The site on the chromosome partitioning protein ParB from Machinavirus poses a mixed chemical problem. Hydrophobic side chains on its helices and strands lie among charged residues and exposed backbone, so a binder must cover nonpolar surface without leaving polar groups unpaired. The binder here is a nanobody, and a script chooses its substitutions. All structures and outcomes reflect how a computer model sees the interface, and none is a laboratory measurement.

Target sequence: MGTYREGPESTVTHRSHDYSVDALLDIAERHSLVQIPVSRIEWILNETTLDDERVKNADTDYPIIVLHEGSLYIVLDGAHRLAKAVAEGRDTIAAKILVPANLPKPVR

Starting nanobody: QVQLVESGGRLVQTGGSLRLSCAASGDLSSIAIMGWFRQAPGKEREFVAAIGWRGGRTYYADSVAGRFTISRDNAKNTVALQMNSLKPEDTAIYYCAAFGFSSSGRFKSYWGQGTQVTVSS

Structure prediction before any mutation:
Amino acid sequence: MGTYREGPESTVTHRSHDYSVDALLDIAERHSLVQIPVSRIEWILNETTLDDERVKNADTDYPIIVLHEGSLYIVLDGAHRLAKAVAEGRDTIAAKILVPANLPKPVR
Amino acid sequence: QVQLVESGGRLVQTGGSLRLSCAASGDLSSIAIMGWFRQAPGKEREFVAAIGWRGGRTYYADSVAGRFTISRDNAKNTVALQMNSLKPEDTAIYYCAAFGFSSSGRFKSYWGQGTQVTVSS
Repeated sequence: MGTYREGPESTVTHRSHDYSVDALLDIAERHSLVQIPVSRIEWILNETTLDDERVKNADTDYPIIVLHEGSLYIVLDGAHRLAKAVAEGRDTIAAKILVPANLPKPVR
Repeated sequence: QVQLVESGGRLVQTGGSLRLSCAASGDLSSIAIMGWFRQAPGKEREFVAAIGWRGGRTYYADSVAGRFTISRDNAKNTVALQMNSLKPEDTAIYYCAAFGFSSSGRFKSYWGQGTQVTVSS
């Protein structure tokens, strides 16, 4: 029963293009698991309100997907997992780091 | 979807001032933070300033702190960047950007097309 999914198949938006979360996960499987400092990627959460129950129930055993673009580290997938790590006071979180060239074909 | 349109970029002299504006339209419900990035020729795009969409907290890159001021006009859904004491190093294309998450936690980012700022010596 250990299938991980945060919800129905969905998309994220980057630079006004939509990307399938499933496609991002497929690409990320080929990338190394790393531990990234929470401080490098938490910046967006300061201004974000996320569902408390979904944060509480997030499973941080599944790595988040981070895009490294220019000077920014952007959480493409795993906002609730990141928020949980922050709330727990963790210094690092497991992630797969992509660069723009790694992004799949947008679905829109 | 969100559309961002920058305006105000032009040529100014060193020591001068300039005000950039960014108008946001569309479905703004997912936006948490809005701000400015810049890219000079041959360099990576870098953060300049940002403002929290609801709370108004401001953030500045060290290179512009004290010289630039970011603000928002809630009635017009606009964000402005007042740039004072301009230096040739501030020459770049300035991009407006908005970031946030949907109610289900899906990441969103939107960018404008950029406005050129040139600071002559």

Numbering is sequential along each chain rather than by an antibody convention. At the start, binder CDR3 residues F107 and S109 make backbone hydrogen bonds with the target around T13, while F99 and F101 meet the helix bearing target W43 and I44. Each trial modifies the best design so far and is compared with it.

In trial 1, G52Q+R106G produces looser predicted binding than the starting design and is discarded. Q52 in CDR2 reaches target E47, but binder I33 and Y59 lose their packing against that residue. In CDR3, G106 gives up the arginine's contact with target V12. Either loss could explain the decline.

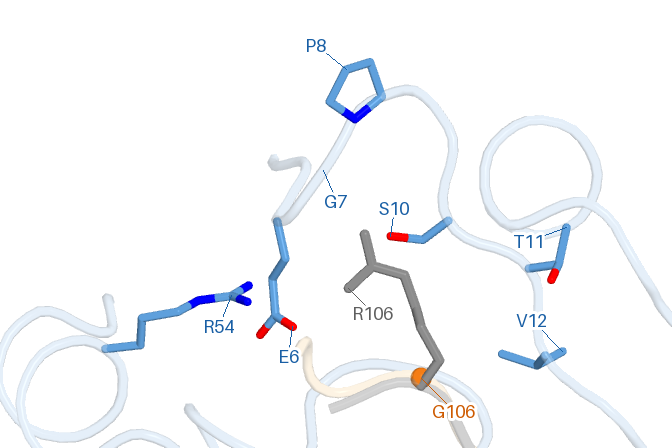
R106G near target V12 and its neighbours, with the old side chain in gray, the new one in orange and target residues in blue. Here and below, any dashes link polar atoms that lie close in one sampled model; some don't hold up in repeat predictions, and the text doesn't count them.

Trial 2 tests S104Y+K108R, a probable improvement according to the model. Y104 in CDR3 trades serine's backbone hydrogen bond to target R54 for packing against R54 and E9. R108 keeps lysine's contact with target T13 and adds a salt bridge to E9 and a hydrogen bond to the T11 backbone, a combination suited to its branched guanidinium group. Both substitutions are carried forward.

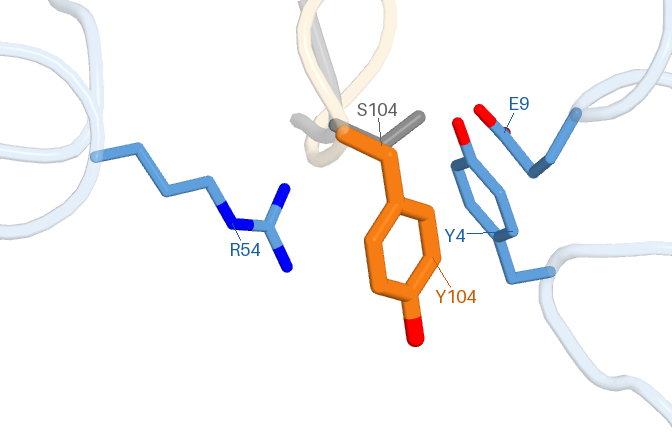
S104Y beside target Y4, E9 and R54.

For the A32S+F107L variant in trial 3, predicted binding strength grows, and both substitutions are kept. S32 in CDR1 touches target E47, as alanine does. L107 loses contact with target V12 but retains I74 and L76, and its backbone now bonds to L76 as well as T13. The smaller side chain may let CDR3 settle closer to both target strands.

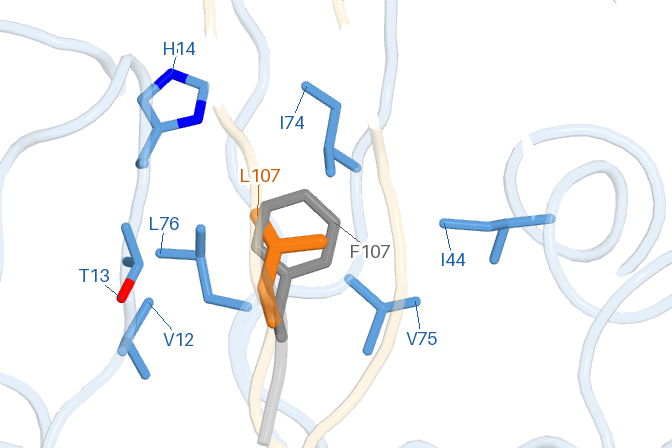
F107L among target V12, T13, I74 and L76.

In trial 4, G105E+R106W produces much looser predicted binding and is dropped. E105 forms salt bridges with target R54 and R81, but sits near the like charge of D77 and lacks glycine's backbone pairing with G78 and A79. W106 still covers target V12 and V21, yet cannot reproduce arginine's salt bridge to D77 and loses its hydrogen bonds to E6, P8 and S10. The new contacts apparently do not repay these losses.

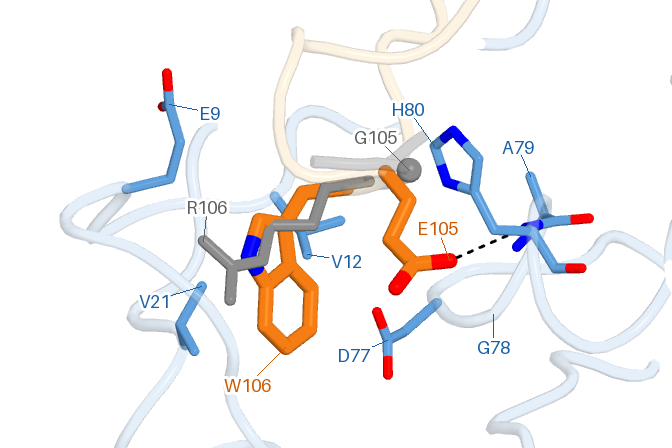
G105E+R106W near target V12, V21, D77, G78 and A79.

Trial 5, Y104I+Y110L, is a probable impairment in the model and is not retained. I104 touches only target E9, whereas tyrosine spans G7, P8 and R54. L110, at the end of CDR3, keeps target S16 but loses T13. Both aliphatic side chains seem to cover less surface than the rings they replace.

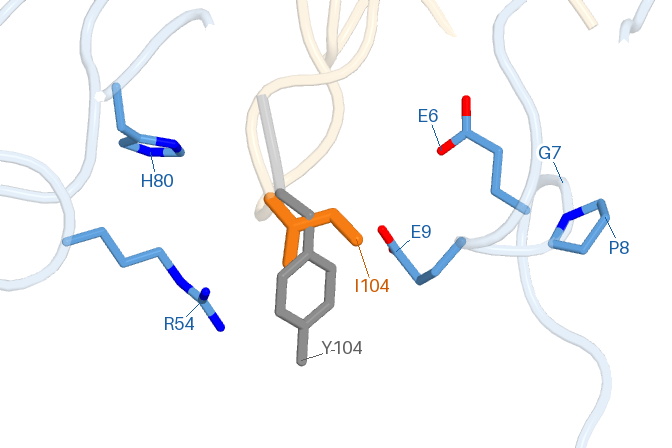
Y104I with target G7, P8, E9 and R54.

For F101W+L107F in trial 6, predicted binding strength shrinks sharply, and the pair is discarded. W101 extends phenylalanine's contacts to target L45, T48 and L50. However, F107 lacks leucine's backbone bond to target L76, and binder G105 loses its pairing with G78 and A79. The added bulk may lift the loop off the target backbone.

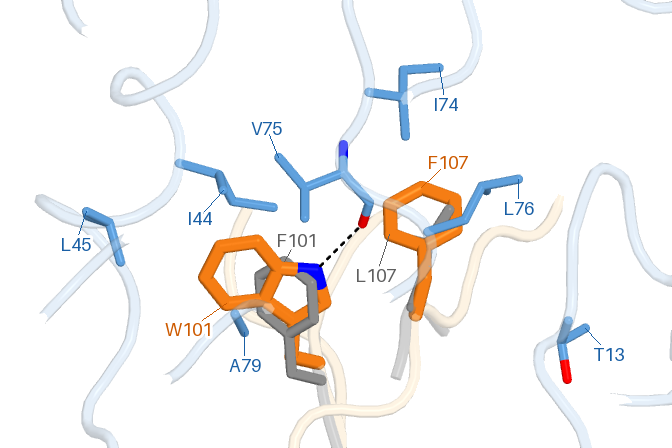
F101W+L107F around target I44, L45, V75 and L76.

In trial 7, F101L+L107I produces roughly equivalent predicted binding, so the best design so far stands. L101 keeps target I44 and A79 while exchanging V75 for T48. I107 preserves the backbone bonds to target T13 and L76 and adds contact with V12. Both positions appear to tolerate a medium-sized aliphatic side chain.

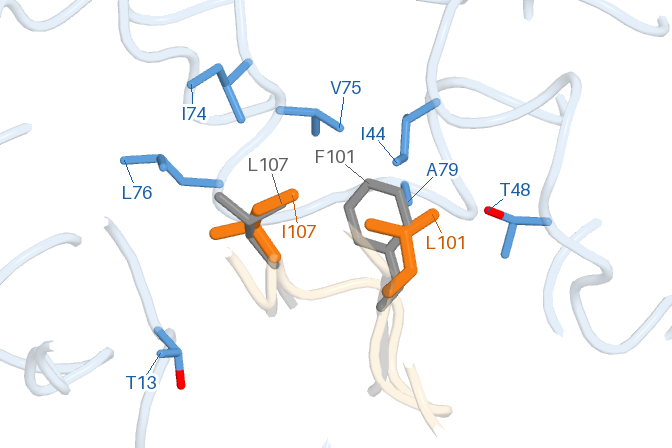
F101L+L107I near target T13, I44, T48, L76 and A79.

The model makes trial 8, S32R+F99M, a probable impairment, and it is set aside. R32 adds target T48 to serine's contact with E47 but forms no salt bridge. M99 in CDR3 only grazes target W43 and I44, where phenylalanine makes firm contact. A flexible methionine may be a poor replacement for a flat ring on this hydrophobic patch.

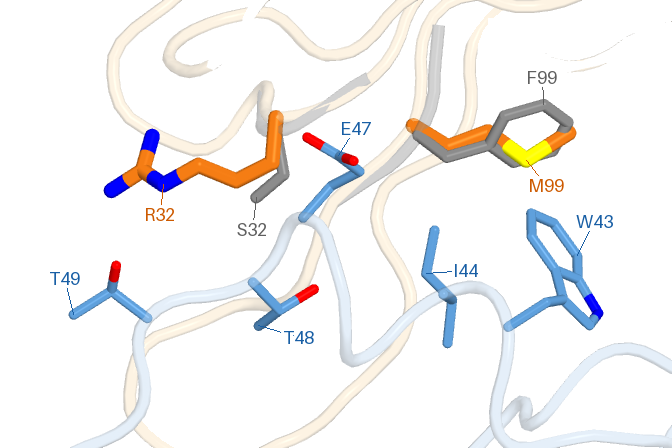
S32R+F99M facing target W43, I44, E47 and T48.

For G100N+F101Y in trial 9, predicted binding strength grows, and the variant becomes the best design so far. N100, like glycine, has little contact with the target. Y101 retains target I44, V75 and A79 and adds L45 and T48. In CDR1, S32 gains target T48 and I33 gains W43 and I44. Broader coverage of this helix plausibly explains the gain, although the two substitutions cannot be credited separately.

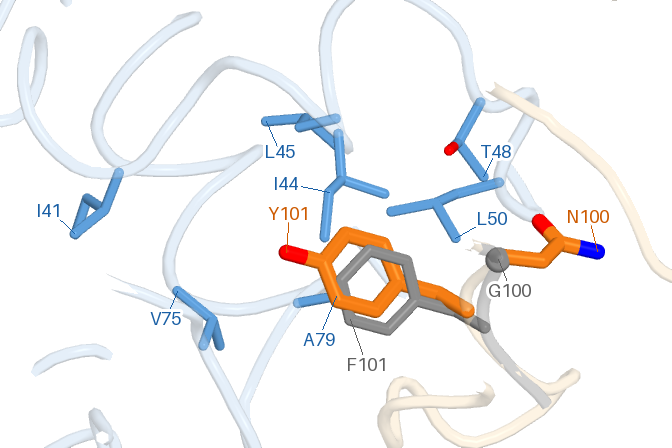
G100N+F101Y among target I44, L45, T48, V75 and A79.

In trial 10, Y104H+L107P produces far looser predicted binding and is rejected. H104 keeps target E9 and has a backbone bond to R54, but no longer covers G7 and P8. P107 still bonds to target T13 but loses the bond to L76 and contact with H14 and I74. Proline has no amide hydrogen to donate, which probably disrupts the backbone pairing.

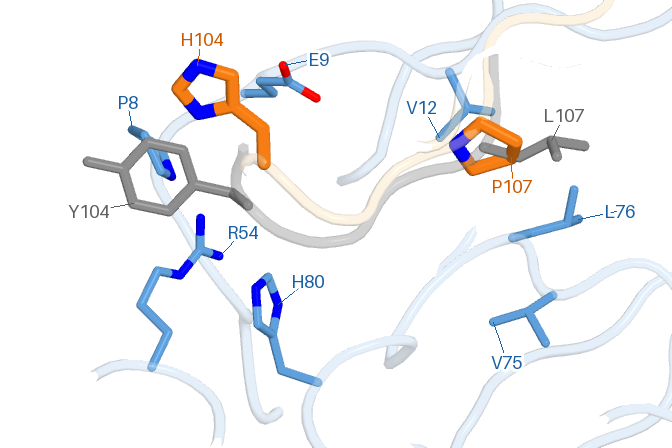
Y104H+L107P with target P8, E9, R54 and L76.

Trial 11, S32K+Y104K, is a probable impairment, predicted to be large, and is discarded. K32 loses target E47 and serine's hydrogen bond to T48. Of tyrosine's partners, K104 retains only target E9, and its positive charge may suit nearby R54 poorly. Neither lysine forms a salt bridge despite the neighbouring glutamates.

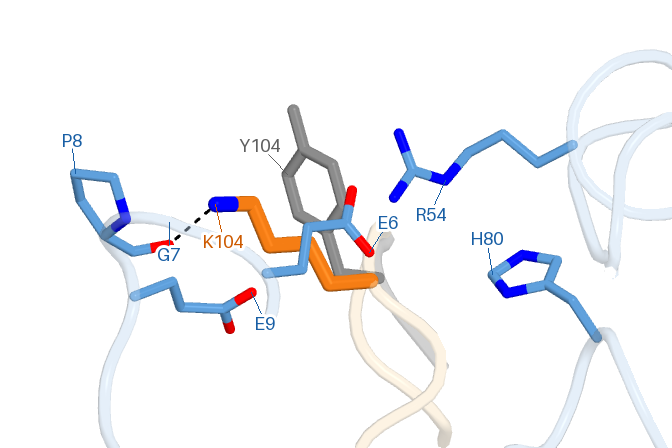
Y104K beside target G7, P8, E9 and R54.

For G52Y+S102R in trial 12, predicted binding strength falls steeply, and neither substitution is kept. Y52 makes contacts that glycine cannot, touching target N46 and E47 and bonding to the W43 backbone, but binder S32 loses E47 and I33 loses W43. As with Q52, a side chain here seems to displace its neighbours. R102 in CDR3 also forfeits serine's hydrogen bond to target E9 and merely brushes T49.

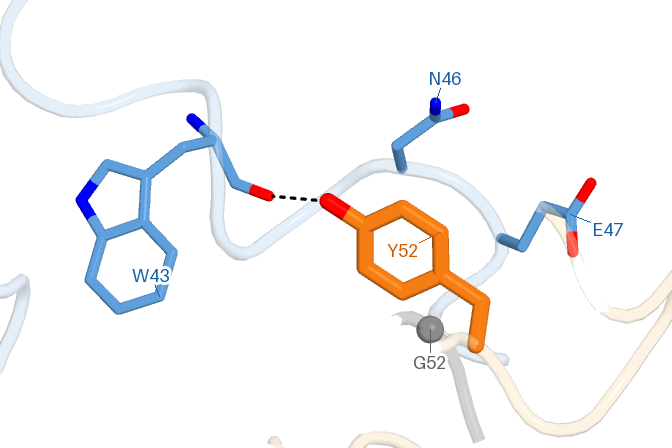
G52Y next to target W43, N46 and E47.

In trial 13, Y101F+R108K produces looser predicted binding and is dropped. F101 retains all of tyrosine's packing partners and adds target L50. K108 touches target T13 but loses the E9 salt bridge and the T11 backbone bond, while binder S32 slips away from E47 and T48. The contacts point more toward the lost arginine than the lost hydroxyl, though neither change is isolated.

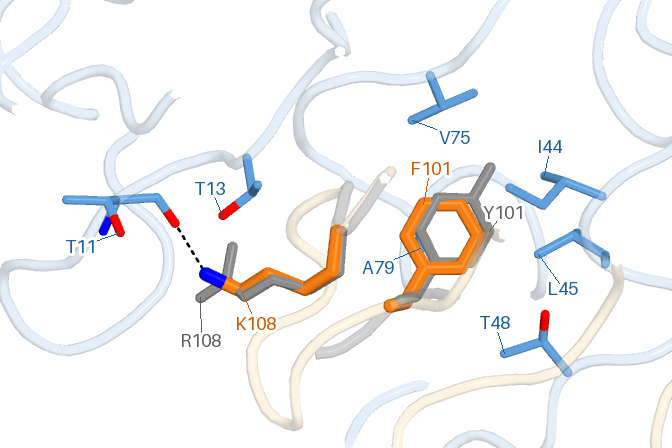
Y101F+R108K near target T11, T13, I44, V75 and A79.

Trial 14, G105S+R106S, is modelled as a probable and severe impairment and is not carried forward. S105 keeps the backbone bond to target A79 but loses the one to G78. S106 can hydrogen-bond to target D77, yet it lacks arginine's charge and its reach to E6, E9, V12 and V21. Even a small side chain at 105 may disturb the loop's fit.

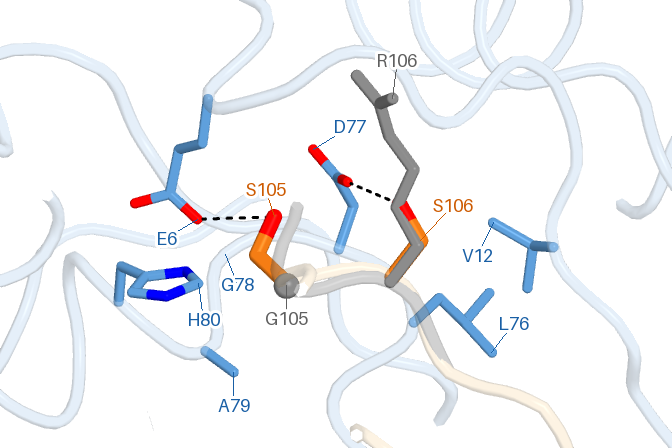
G105S+R106S around target V12, D77, G78 and A79.

For G105Y+R108N in trial 15, predicted binding strength shrinks greatly, and the variant is discarded. Y105 lies against target L50 and H80, giving up the backbone pairing with G78 and A79. N108 hydrogen-bonds to target T13 but, being short and neutral, cannot replace the salt bridge to E9. Every replacement of G105 disturbs its backbone bonds, suggesting that the position needs glycine's small size or flexibility.

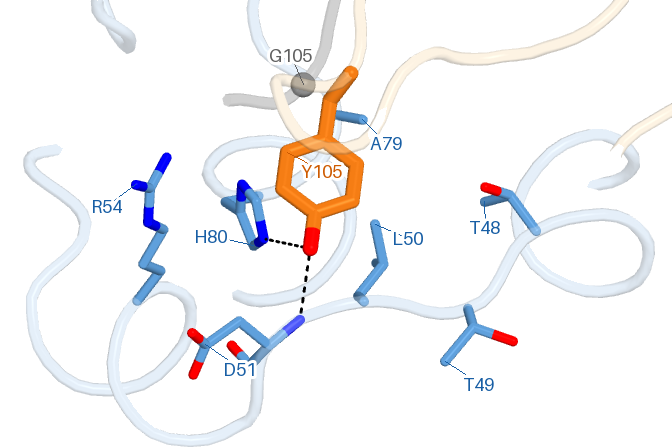
G105Y with target L50, A79 and H80.

In trial 16, Y59S+S109T produces much looser predicted binding and is rejected. S59 in CDR2 loses tyrosine's hydrogen bond and packing with target E47. T109 only grazes target T13, whereas serine makes hydrogen bonds along T13, H14, R15 and S16. Threonine's extra methyl group may obstruct that close approach, or the loss of Y59 may shift the whole binder.

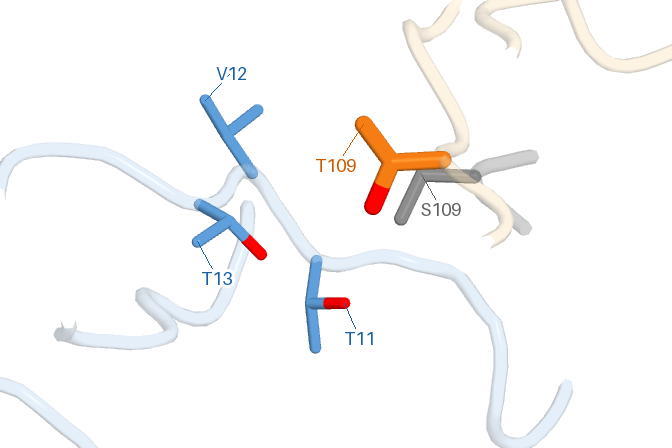
S109T near target T11, V12 and T13, with the old binder superimposed on the new pose.

The best design overall comes from trial 9 and carries A32S+G100N+F101Y+S104Y+F107L+K108R. It is predicted to bind far better than the starting nanobody, with a confidently modelled interface.

Final nanobody: QVQLVESGGRLVQTGGSLRLSCAASGDLSSISIMGWFRQAPGKEREFVAAIGWRGGRTYYADSVAGRFTISRDNAKNTVALQMNSLKPEDTAIYYCAAFNYSSYGRLRSYWGQGTQVTVSS

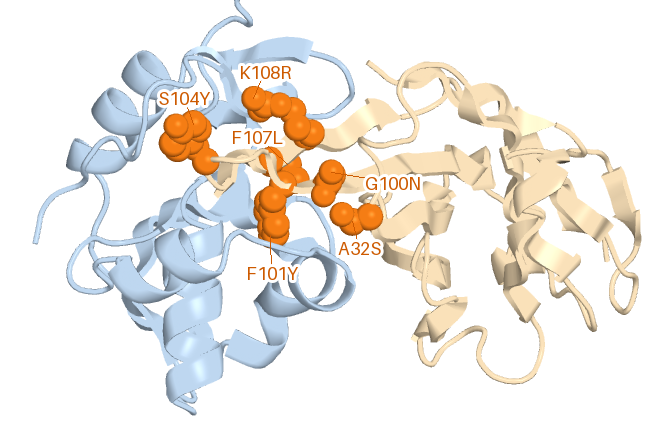
The final complex, with the target in pale blue, the binder in pale orange and side chains that differ from the start as orange spheres.

Because substitutions come in pairs, the preferences of individual positions are inferences. The predictions favor a CDR3 that lies close to the target backbone, with glycine at binder 105 against target G78 and A79, leucine or isoleucine at 107 between T13 and L76, and serine at 109 along T13 to S16. They favor arginine at binder 106 and 108, paired with target D77 and E9 respectively, and tyrosine at 104 across G7, P8, E9 and R54.

On the target helix around W43 and I44, the predictions favor phenylalanine at binder 99 and tyrosine at 101, where phenylalanine and leucine also appear workable. Binder S32 and Y59 supply hydrogen bonds to target T48 and E47, respectively, with G52 leaving them room. The predictions disfavor side chains at binder 52 and 105, proline or an aromatic ring at 107, long cationic residues at 32 and 102, and added contacts that come at the cost of backbone hydrogen bonds or the arginine salt bridges.